The target was the CheW-like domain-containing protein from Jeotgalibaca.

Target sequence: MEQFILFEANTQKIALPIQVVERIIEFDKGIAIPDTSDYLMGLHRYNDENLVLIDMNMRLFKTPIQATEDSKIIVVDWKDKKLGLAVDQVTTVQRFESNPNQKQSDENKTKYIVETFQLNDEIILHLDVEQLFQDEASNEIMIVLAK

Starting minibinder: MKLHEFVAMIYNEFDARGITDDEALAAEVKRRAKRRGYDRLDLLFAKFILANMYGVDEDLAEEVLFR

Here is the predicted structure of the unmutated complex.
């Protein structure tokens, strides 16, 4: 059994392995970054480093996050850097049996969805943050972080 | 240090000493978190970890961490 932090984006429950999560901080949309992908919400100063803020609603569902008192930023590891994932809320930590090779569907070309879980008849998506931002997205984020 | 590693460190110290008192564990997490300058969201995350990784009753953890 592995442990996951559960959060919501656009009513979809999503799981990240707890091992990649540093902290949860209050929502902050940061300083807007001109001429970037729509899910790059902003830049935030974090522990003497820059933190690129990702709007997870925009990234996954093409609708911008609408911040409330429940909105949070999940600080995660990504390629020896850190990203801030802006989410609608963080719900809990949950144990799941992770069997990615058994649950992988060949029809699913979305590499960043490792597998799905079920809890109370809800589908939970186990996401891989490194797969979520590859190729051009990775290059864009790295350029912004290089400042 | 990641927050889950912080909580794990304290749990492992208690476990190595044979201490199974969940209230004492949550209280020690709160005490050390305060010294590190952890805030209310860090304690919320710690509550989830204590409850779902280490079997501490969630209401007890809530009560101790946020009293």
């Amino acid at each position: 059994m592995e442990q996951f932090i559960l959060f919501e984006a656009n009513t979809q429950k999503i799981a990240l392995p707890i091992q990649v999560v540093e902290r949860i901080i209050e929502f902050d949309k940061g300083i807007a970054i001109p001429d970037t992908s729509d899910y790059l919400m902003g830049l935030h100063r974090y522990n003497d480093e820059n933190l690129v803020l990702i709007d997870m609603n925009m990234r996954l569902f093409k609708t911008p996050i609408q911040a409330t008192e429940d909105s949070k930023i999940i600080v995660v590891d990504w390629k020896d850097k850190k990203l801030g994932l802006a989410v609608d809320q963080v719900t809990t930590v949950q144990r799941f049996e992770s069997n990615p090779n058994q649950k992988q569907s060949d029809e699913n070309k979305t590499k960043y969805i490792v597998e799905t879980f079920q809890l109370n008849d809800e589908i939970i998506l186990h996401l891989d943050v490194e797969q979520l931002f590859q190729d051009e997205a990775s290059n864009e984020i790295m350029i912004v972080l290089a400042k | 240090m990641k927050l889950h590693e912080f909580v794990a460190m304290i749990y492992n110290e208690f476990d190595a000493r044979g201490i199974t008192d969940d209230e004492a564990l949550a209280a020690e997490v709160k005490r050390r978190a305060k010294r590190r300058g952890y805030d209310r969201l860090d304690l919320l995350f710690a509550k989830f970890i204590l409850a779902n990784m280490y079997g501490v009753d969630e209401d007890l953890a809530e009560e101790v961490l946020f009293r």

All structures and binding effects described here were computed, and none was measured.

With D42E and F45A in the binder, predicted binding weakened sharply. F45, on the binder's third helix, had lain against the target's I5, I18, V21, I24 and V93, while D42 formed a salt bridge with target R23. The variant could not be placed reliably. Alanine probably left that hydrophobic patch unfilled, though the longer glutamate may also have mattered. The starting design remained the template.

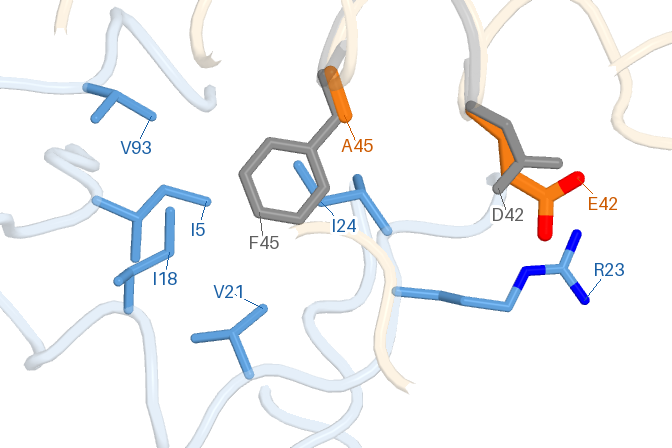
F45A and D42E laid onto the earlier pose near target I5, I18, V21, R23, I24 and V93, with old side chains gray, new ones orange and target residues blue. Throughout, dashed lines are the polar contacts of just the one model drawn; the text follows the consensus of the predictions, so the two can differ.

Our model suggested that L41F with N52H enhanced recognition of the target. Both swaps sat on the third helix. F41 met the same target residues as leucine had (I24, I25, E26 and K72), perhaps covering them more fully. H52 kept asparagine's hydrogen bond to target T92 and its packing on V93, but lost the backbone bonds involving V93 and R95. The contacts did not clearly explain the gain. This variant became the template.

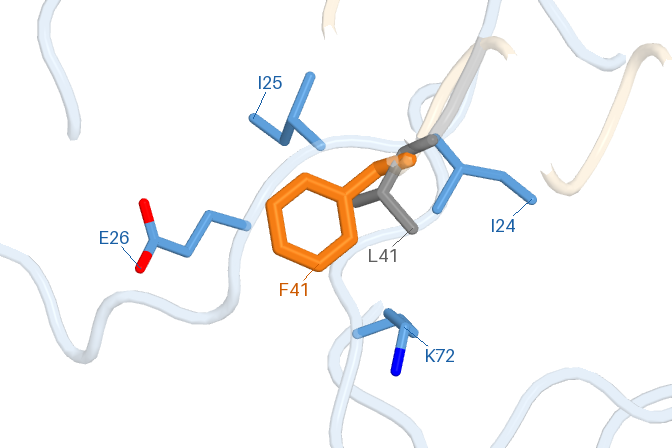
L41F beside target I24, I25, E26 and K72.

I'd call the next step, Y38L, F41I and F45Q, a heavy loser for predicted binding, and the template stood. No dependable pose emerged. The binder's Y38, in a loop, had held no lasting contact, but both phenylalanines had rested on the target. Placing a polar glutamine against mostly hydrophobic side chains was a plausible cause.

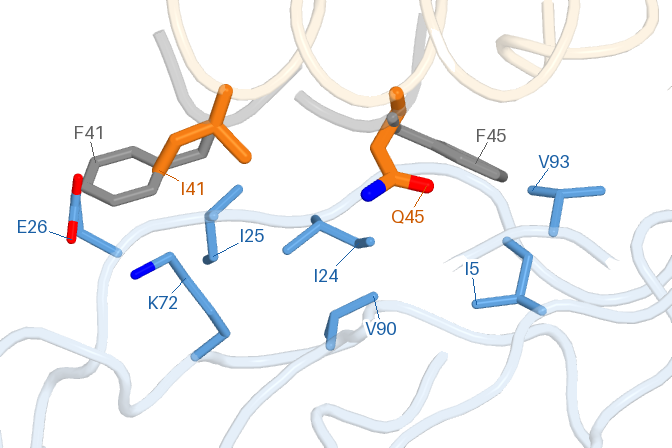
F45Q and F41I near target I5, I24, I25, E26, K72 and V93.

The variant carrying Y38W, F41L and F45Y showed a large loss in predicted affinity and was dropped. W38 only grazed target R23, L41 kept the same neighbors, and Y45 still occupied the hydrophobic patch. Burying the tyrosine hydroxyl there may have been costly, but this step also undid a previously accepted swap at 41.

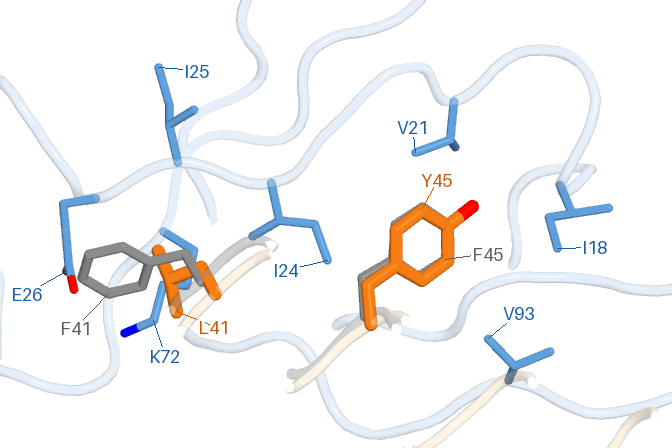
F45Y and F41L beside target I18, V21, I24, I25, E26, K72 and V93.

With F41I and F48I, modelled binding fell steeply, so neither was kept. I41 retained its partners. F48, also on the third helix, had spanned T91, T92 and V93 on a target strand; isoleucine no longer reached T91, and the binder's F45 lost touch with V93. Two beta-branched side chains may have suited this helix and its packing poorly.

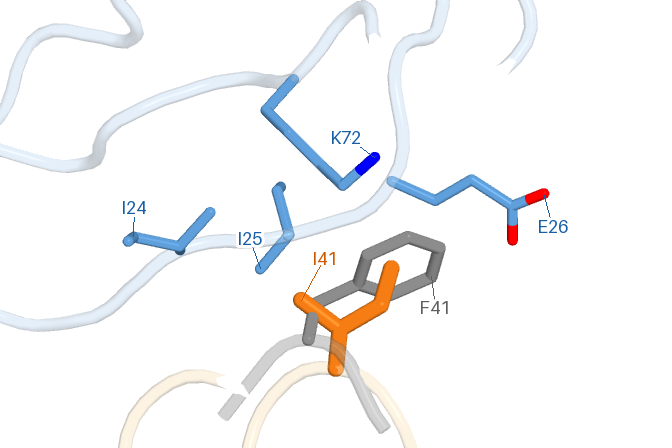
F41I beside target I24, I25, E26 and K72.

Our model suggested that L44F with H52S greatly hindered recognition, leaving the template in place. The binder's L44 had merely brushed target K72, whereas F44 settled against I24 and V90. Serine at 52 gave up the hydrogen bond to target T92 and made one to the V93 backbone. The added packing evidently did not make up for whatever the pair disturbed.

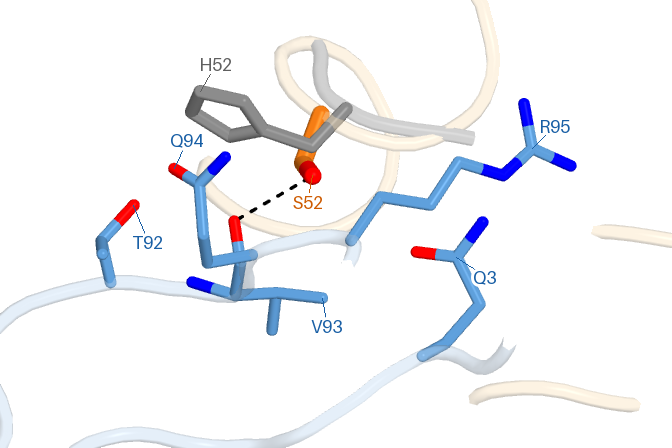
H52S near target Q3, T92, V93, Q94 and R95.

I'd rate D39W with R40Q a major setback for predicted binding, and it was discarded. These binder residues lay where a loop entered the third helix. W39 skimmed target R23 just as aspartate had, and Q40 lost arginine's faint contact with target E26. Such small contact changes did not account for the drop, though removing two charges near oppositely charged target residues may have contributed.

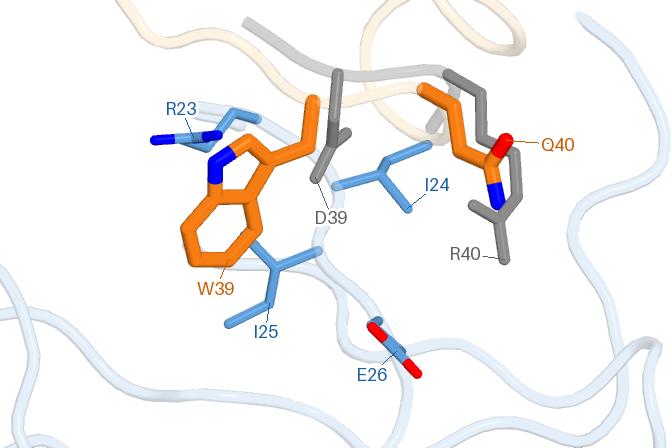
D39W and R40Q near target R23, I24, I25 and E26.

The variant with F48Y and H52N lost predicted affinity and was set aside. Y48 preserved the ring's packing and added a hydrogen bond to the backbone of target T91. N52 kept the bond to T92 and regained one to the V93 backbone. Extra hydrogen bonds thus did not guarantee a better result, and the contacts left the decline unexplained.

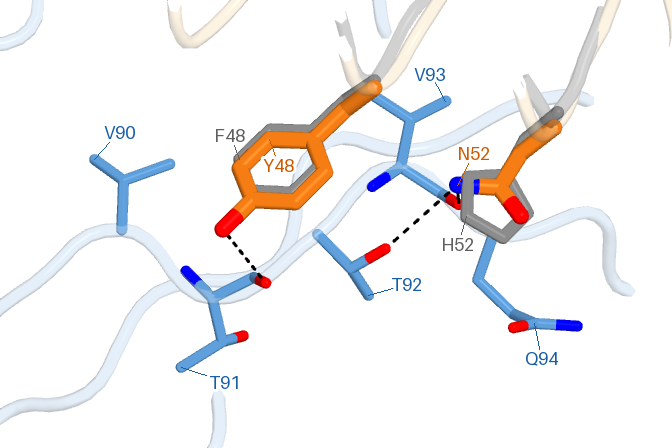
F48Y and H52N along target V90 to Q94.

With R17K, F41G and F48Y, predicted binding improved greatly. Position 17, on the binder's first helix, made no persistent contact before or after. Glycine gave up the packing at 41, but its backbone hydrogen-bonded to target E26, and the binder's D42 gained a backbone-to-backbone bond with target I24. Removing the side chain may have let the helix approach that strand more closely. Y48 bonded to the target's T91 backbone and extended its packing to V90. No swap could be credited alone, and all three entered the template, despite binder D39 now lying near the like-charged E26.

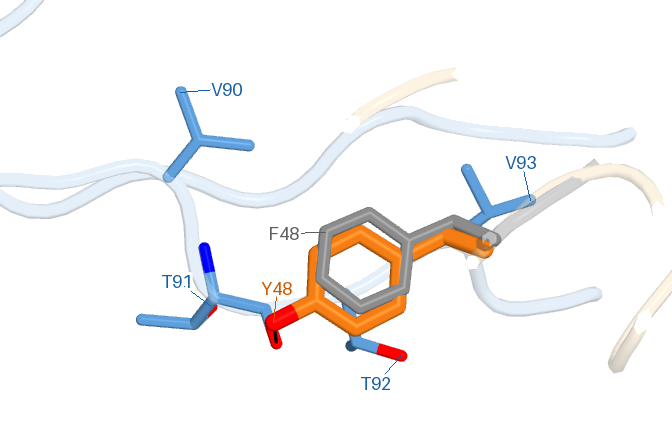
F48Y beside target V90, T91, T92 and V93.

Our model suggested that R40G, G41Y and H52Y together severely hindered recognition, and the template was retained. The variant had no trustworthy pose. In the template, R40 had lightly touched target E26, G41 had bonded to it, and H52 had bonded to T92 and V93. A ring at 41 may have blocked the close approach, although earlier designs had accommodated phenylalanine there.

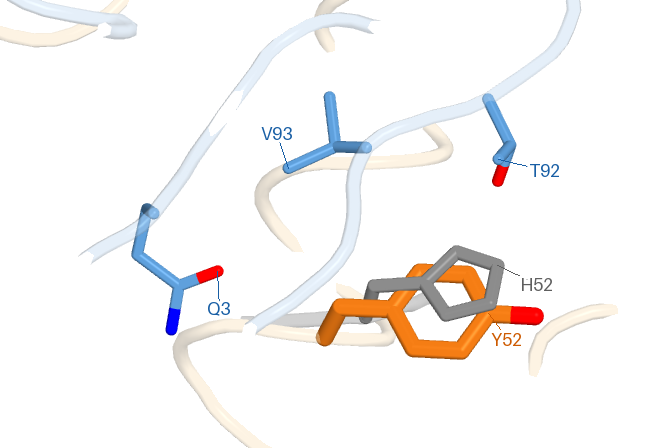
H52Y near target Q3, T92 and V93.

I'd count K2L, F45H and I49K as a large predicted loss for binding, and none was adopted. The binder's K2, just ahead of its first helix, had lain along target Q19 to E22 and formed a salt bridge with D77, which leucine could not do. I49 had only grazed target V93. No reliable pose was found, perhaps also because two polar side chains now faced the hydrophobic patch.

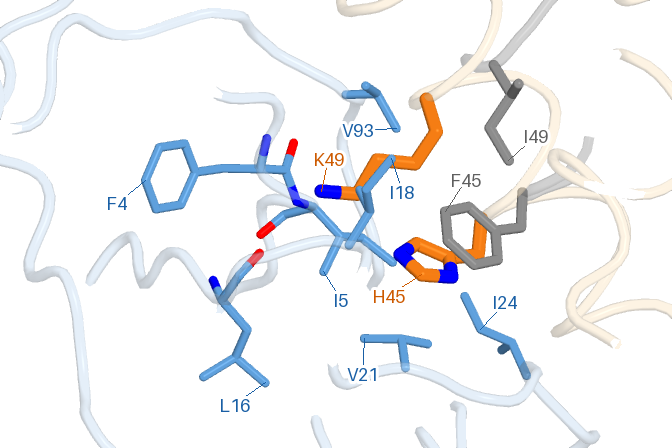
F45H and I49K laid onto the earlier pose near target I5, I18, V21, I24 and V93.

The variant combining L3H and F45A suffered a steep loss in predicted affinity and was rejected. Its placement on the target was uncertain. The binder's L3 had bonded to target E22 through the backbone, which histidine could in principle also do. The missing ring at 45 was therefore the likelier cause, echoing the first step.

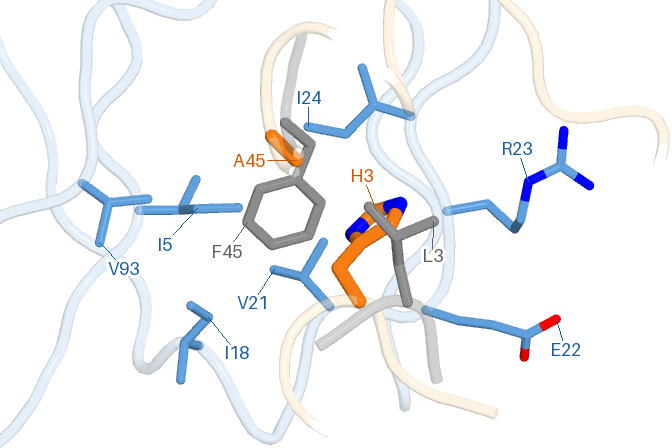
F45A and L3H near target I5, I18, V21, E22, I24 and V93.

With K2R and M53E, computed binding weakened greatly, and the template stayed. R2 kept the salt bridge to target D77 and bonded to the Q19 backbone, but lost lysine's packing along Q19 to E22. E53, on the third helix, gained a hydrogen bond to target Q3 and a salt bridge with R95 while losing methionine's contact with I18. The new polar links may have been worth less than the packing they replaced.

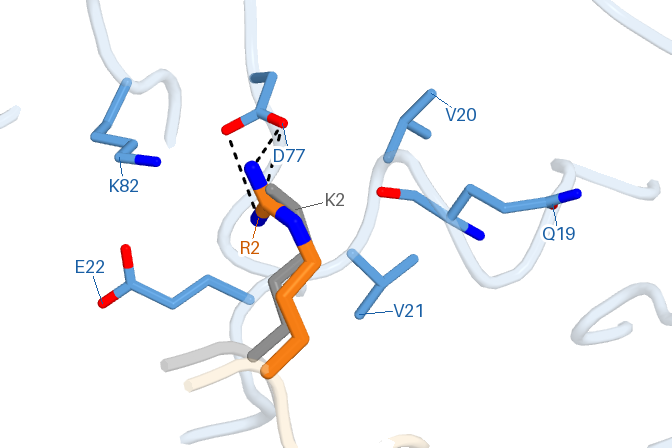
K2R beside target Q19, V20, V21, E22, D77 and K82.

Our model suggested that Y48L with H52Y left recognition about the same, so the template was not replaced. L48 touched only target T92 and V93, and Y52 packed on V93 without histidine's hydrogen bonds. Meanwhile, the binder's D39 gained contacts with target I25 and E26, and R40 with E26. These may have offset the losses, suggesting that the hydrogen bonds at 48 and 52 were dispensable in this pairing.

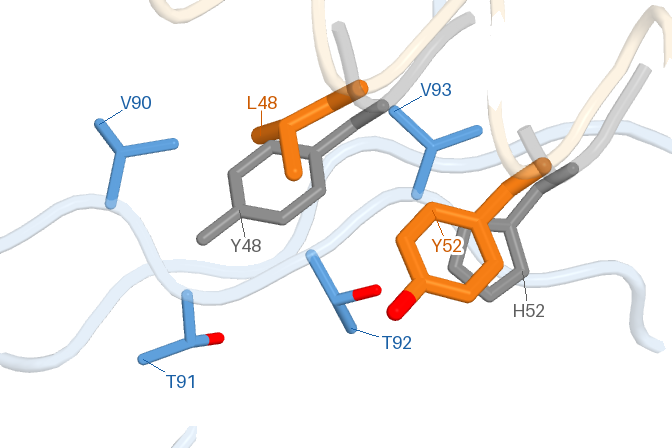
Y48L and H52Y along target V90 to V93.

I'd call G41M with I49R a big loser for expected binding, and it went no further. The model gave no convincing pose. Methionine added bulk where the binder's backbone had met target E26, and arginine put a charge where isoleucine had brushed target V93. Either could have upset the fit.

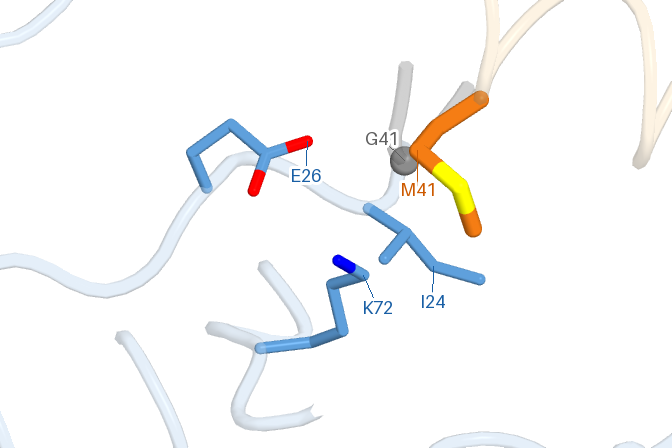
G41M near target I24, E26 and K72.

The variant bearing L3M, L44F and Y48P showed a large predicted affinity loss and was not carried forward. M3 kept the backbone bond to target E22, and F44 pressed more firmly on K72 and V90. P48 lost tyrosine's contacts with target V90 and T91, while binder D42 lost one bond to the I24 backbone. Proline lacks the amide hydrogen a helix needs and may have distorted this one.

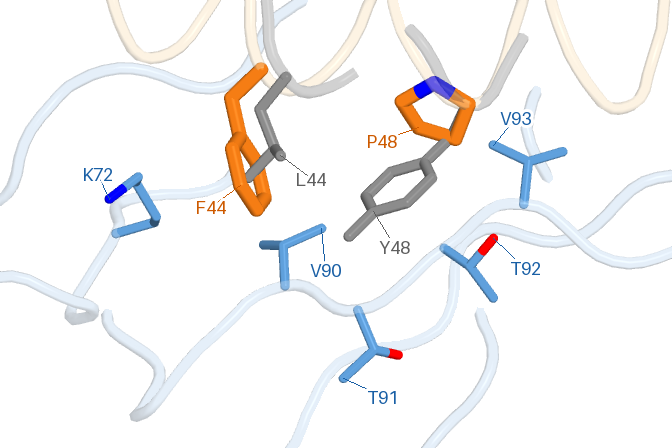
Y48P and L44F near target K72 and V90 to V93.

With D39G and G41R, predicted binding dropped sharply, and the template held. Glycine removed the binder's negative charge near target E26, and arginine might have paired with that glutamate, yet no credible pose resulted. Crowding at 41 was again a possible cause, as was a more flexible loop.

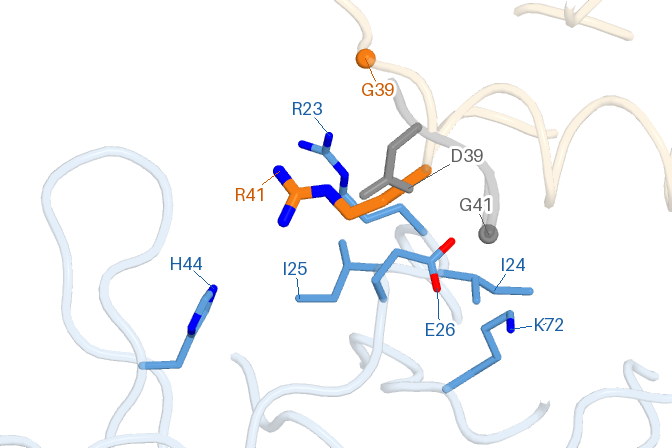
G41R and D39G near target R23, I24, I25, E26 and K72.

Our model suggested that K17R with E28D had little effect on recognition, and the template was kept. These positions, on the binder's first and second helices, had no sustained target contact in either form. The result hinted that R17K had contributed little to the earlier gain.

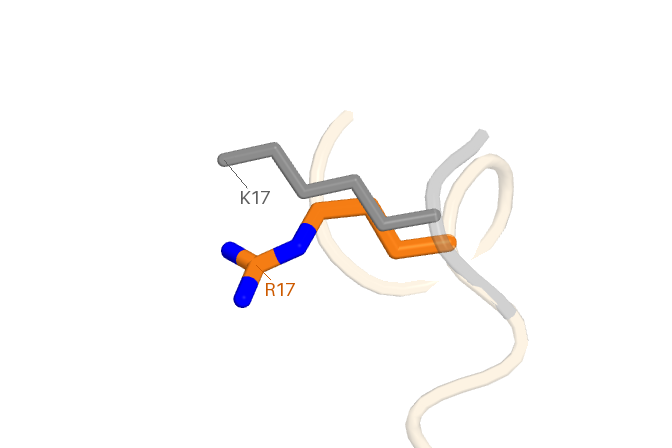
K17R, with no target residue close enough to be drawn.

The best design came from the ninth step and differed from the start by R17K, L41G, F48Y and N52H. It was predicted to bind far better than the starting design, with a confidently modelled interface.

Final minibinder: MKLHEFVAMIYNEFDAKGITDDEALAAEVKRRAKRRGYDRGDLLFAKYILAHMYGVDEDLAEEVLFR

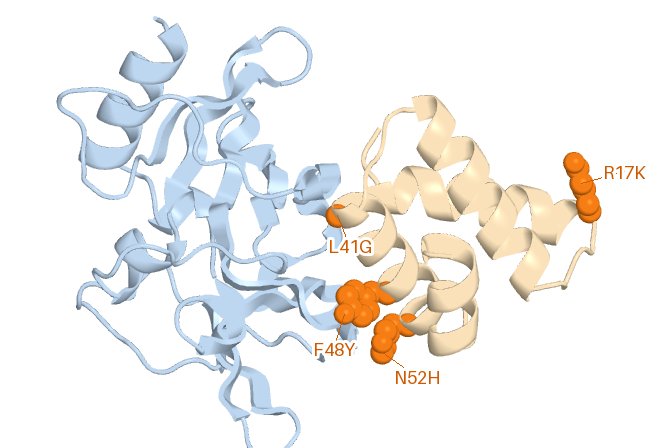
The final complex, with the target pale blue, the binder pale orange and side chains that differ from the start as orange spheres.

For this target, the predictions favored phenylalanine at binder position 45, covering the target's I5, I18, V21, I24 and V93. Every variant that replaced it fared much worse, though each carried other swaps too. Along the target's R23 to E26 strand, they favored glycine at 41 and aspartate at 42, combining backbone hydrogen bonds with a salt bridge to R23. Along the V90 to V93 strand, binder Y48 and H52 supplied packing and hydrogen bonds, although leucine and tyrosine together did about as well. At the edges, the favored design used K2 to pack and pair with target D77, the L3 backbone to meet E22, and M53 to cover Q3 and I18.

The predictions argued against small or polar residues at binder position 45, bulk at 41 once the backbone lay close to the target, positive charge at 49, proline within the third helix, and trading packing at 2 and 53 for extra polar contacts.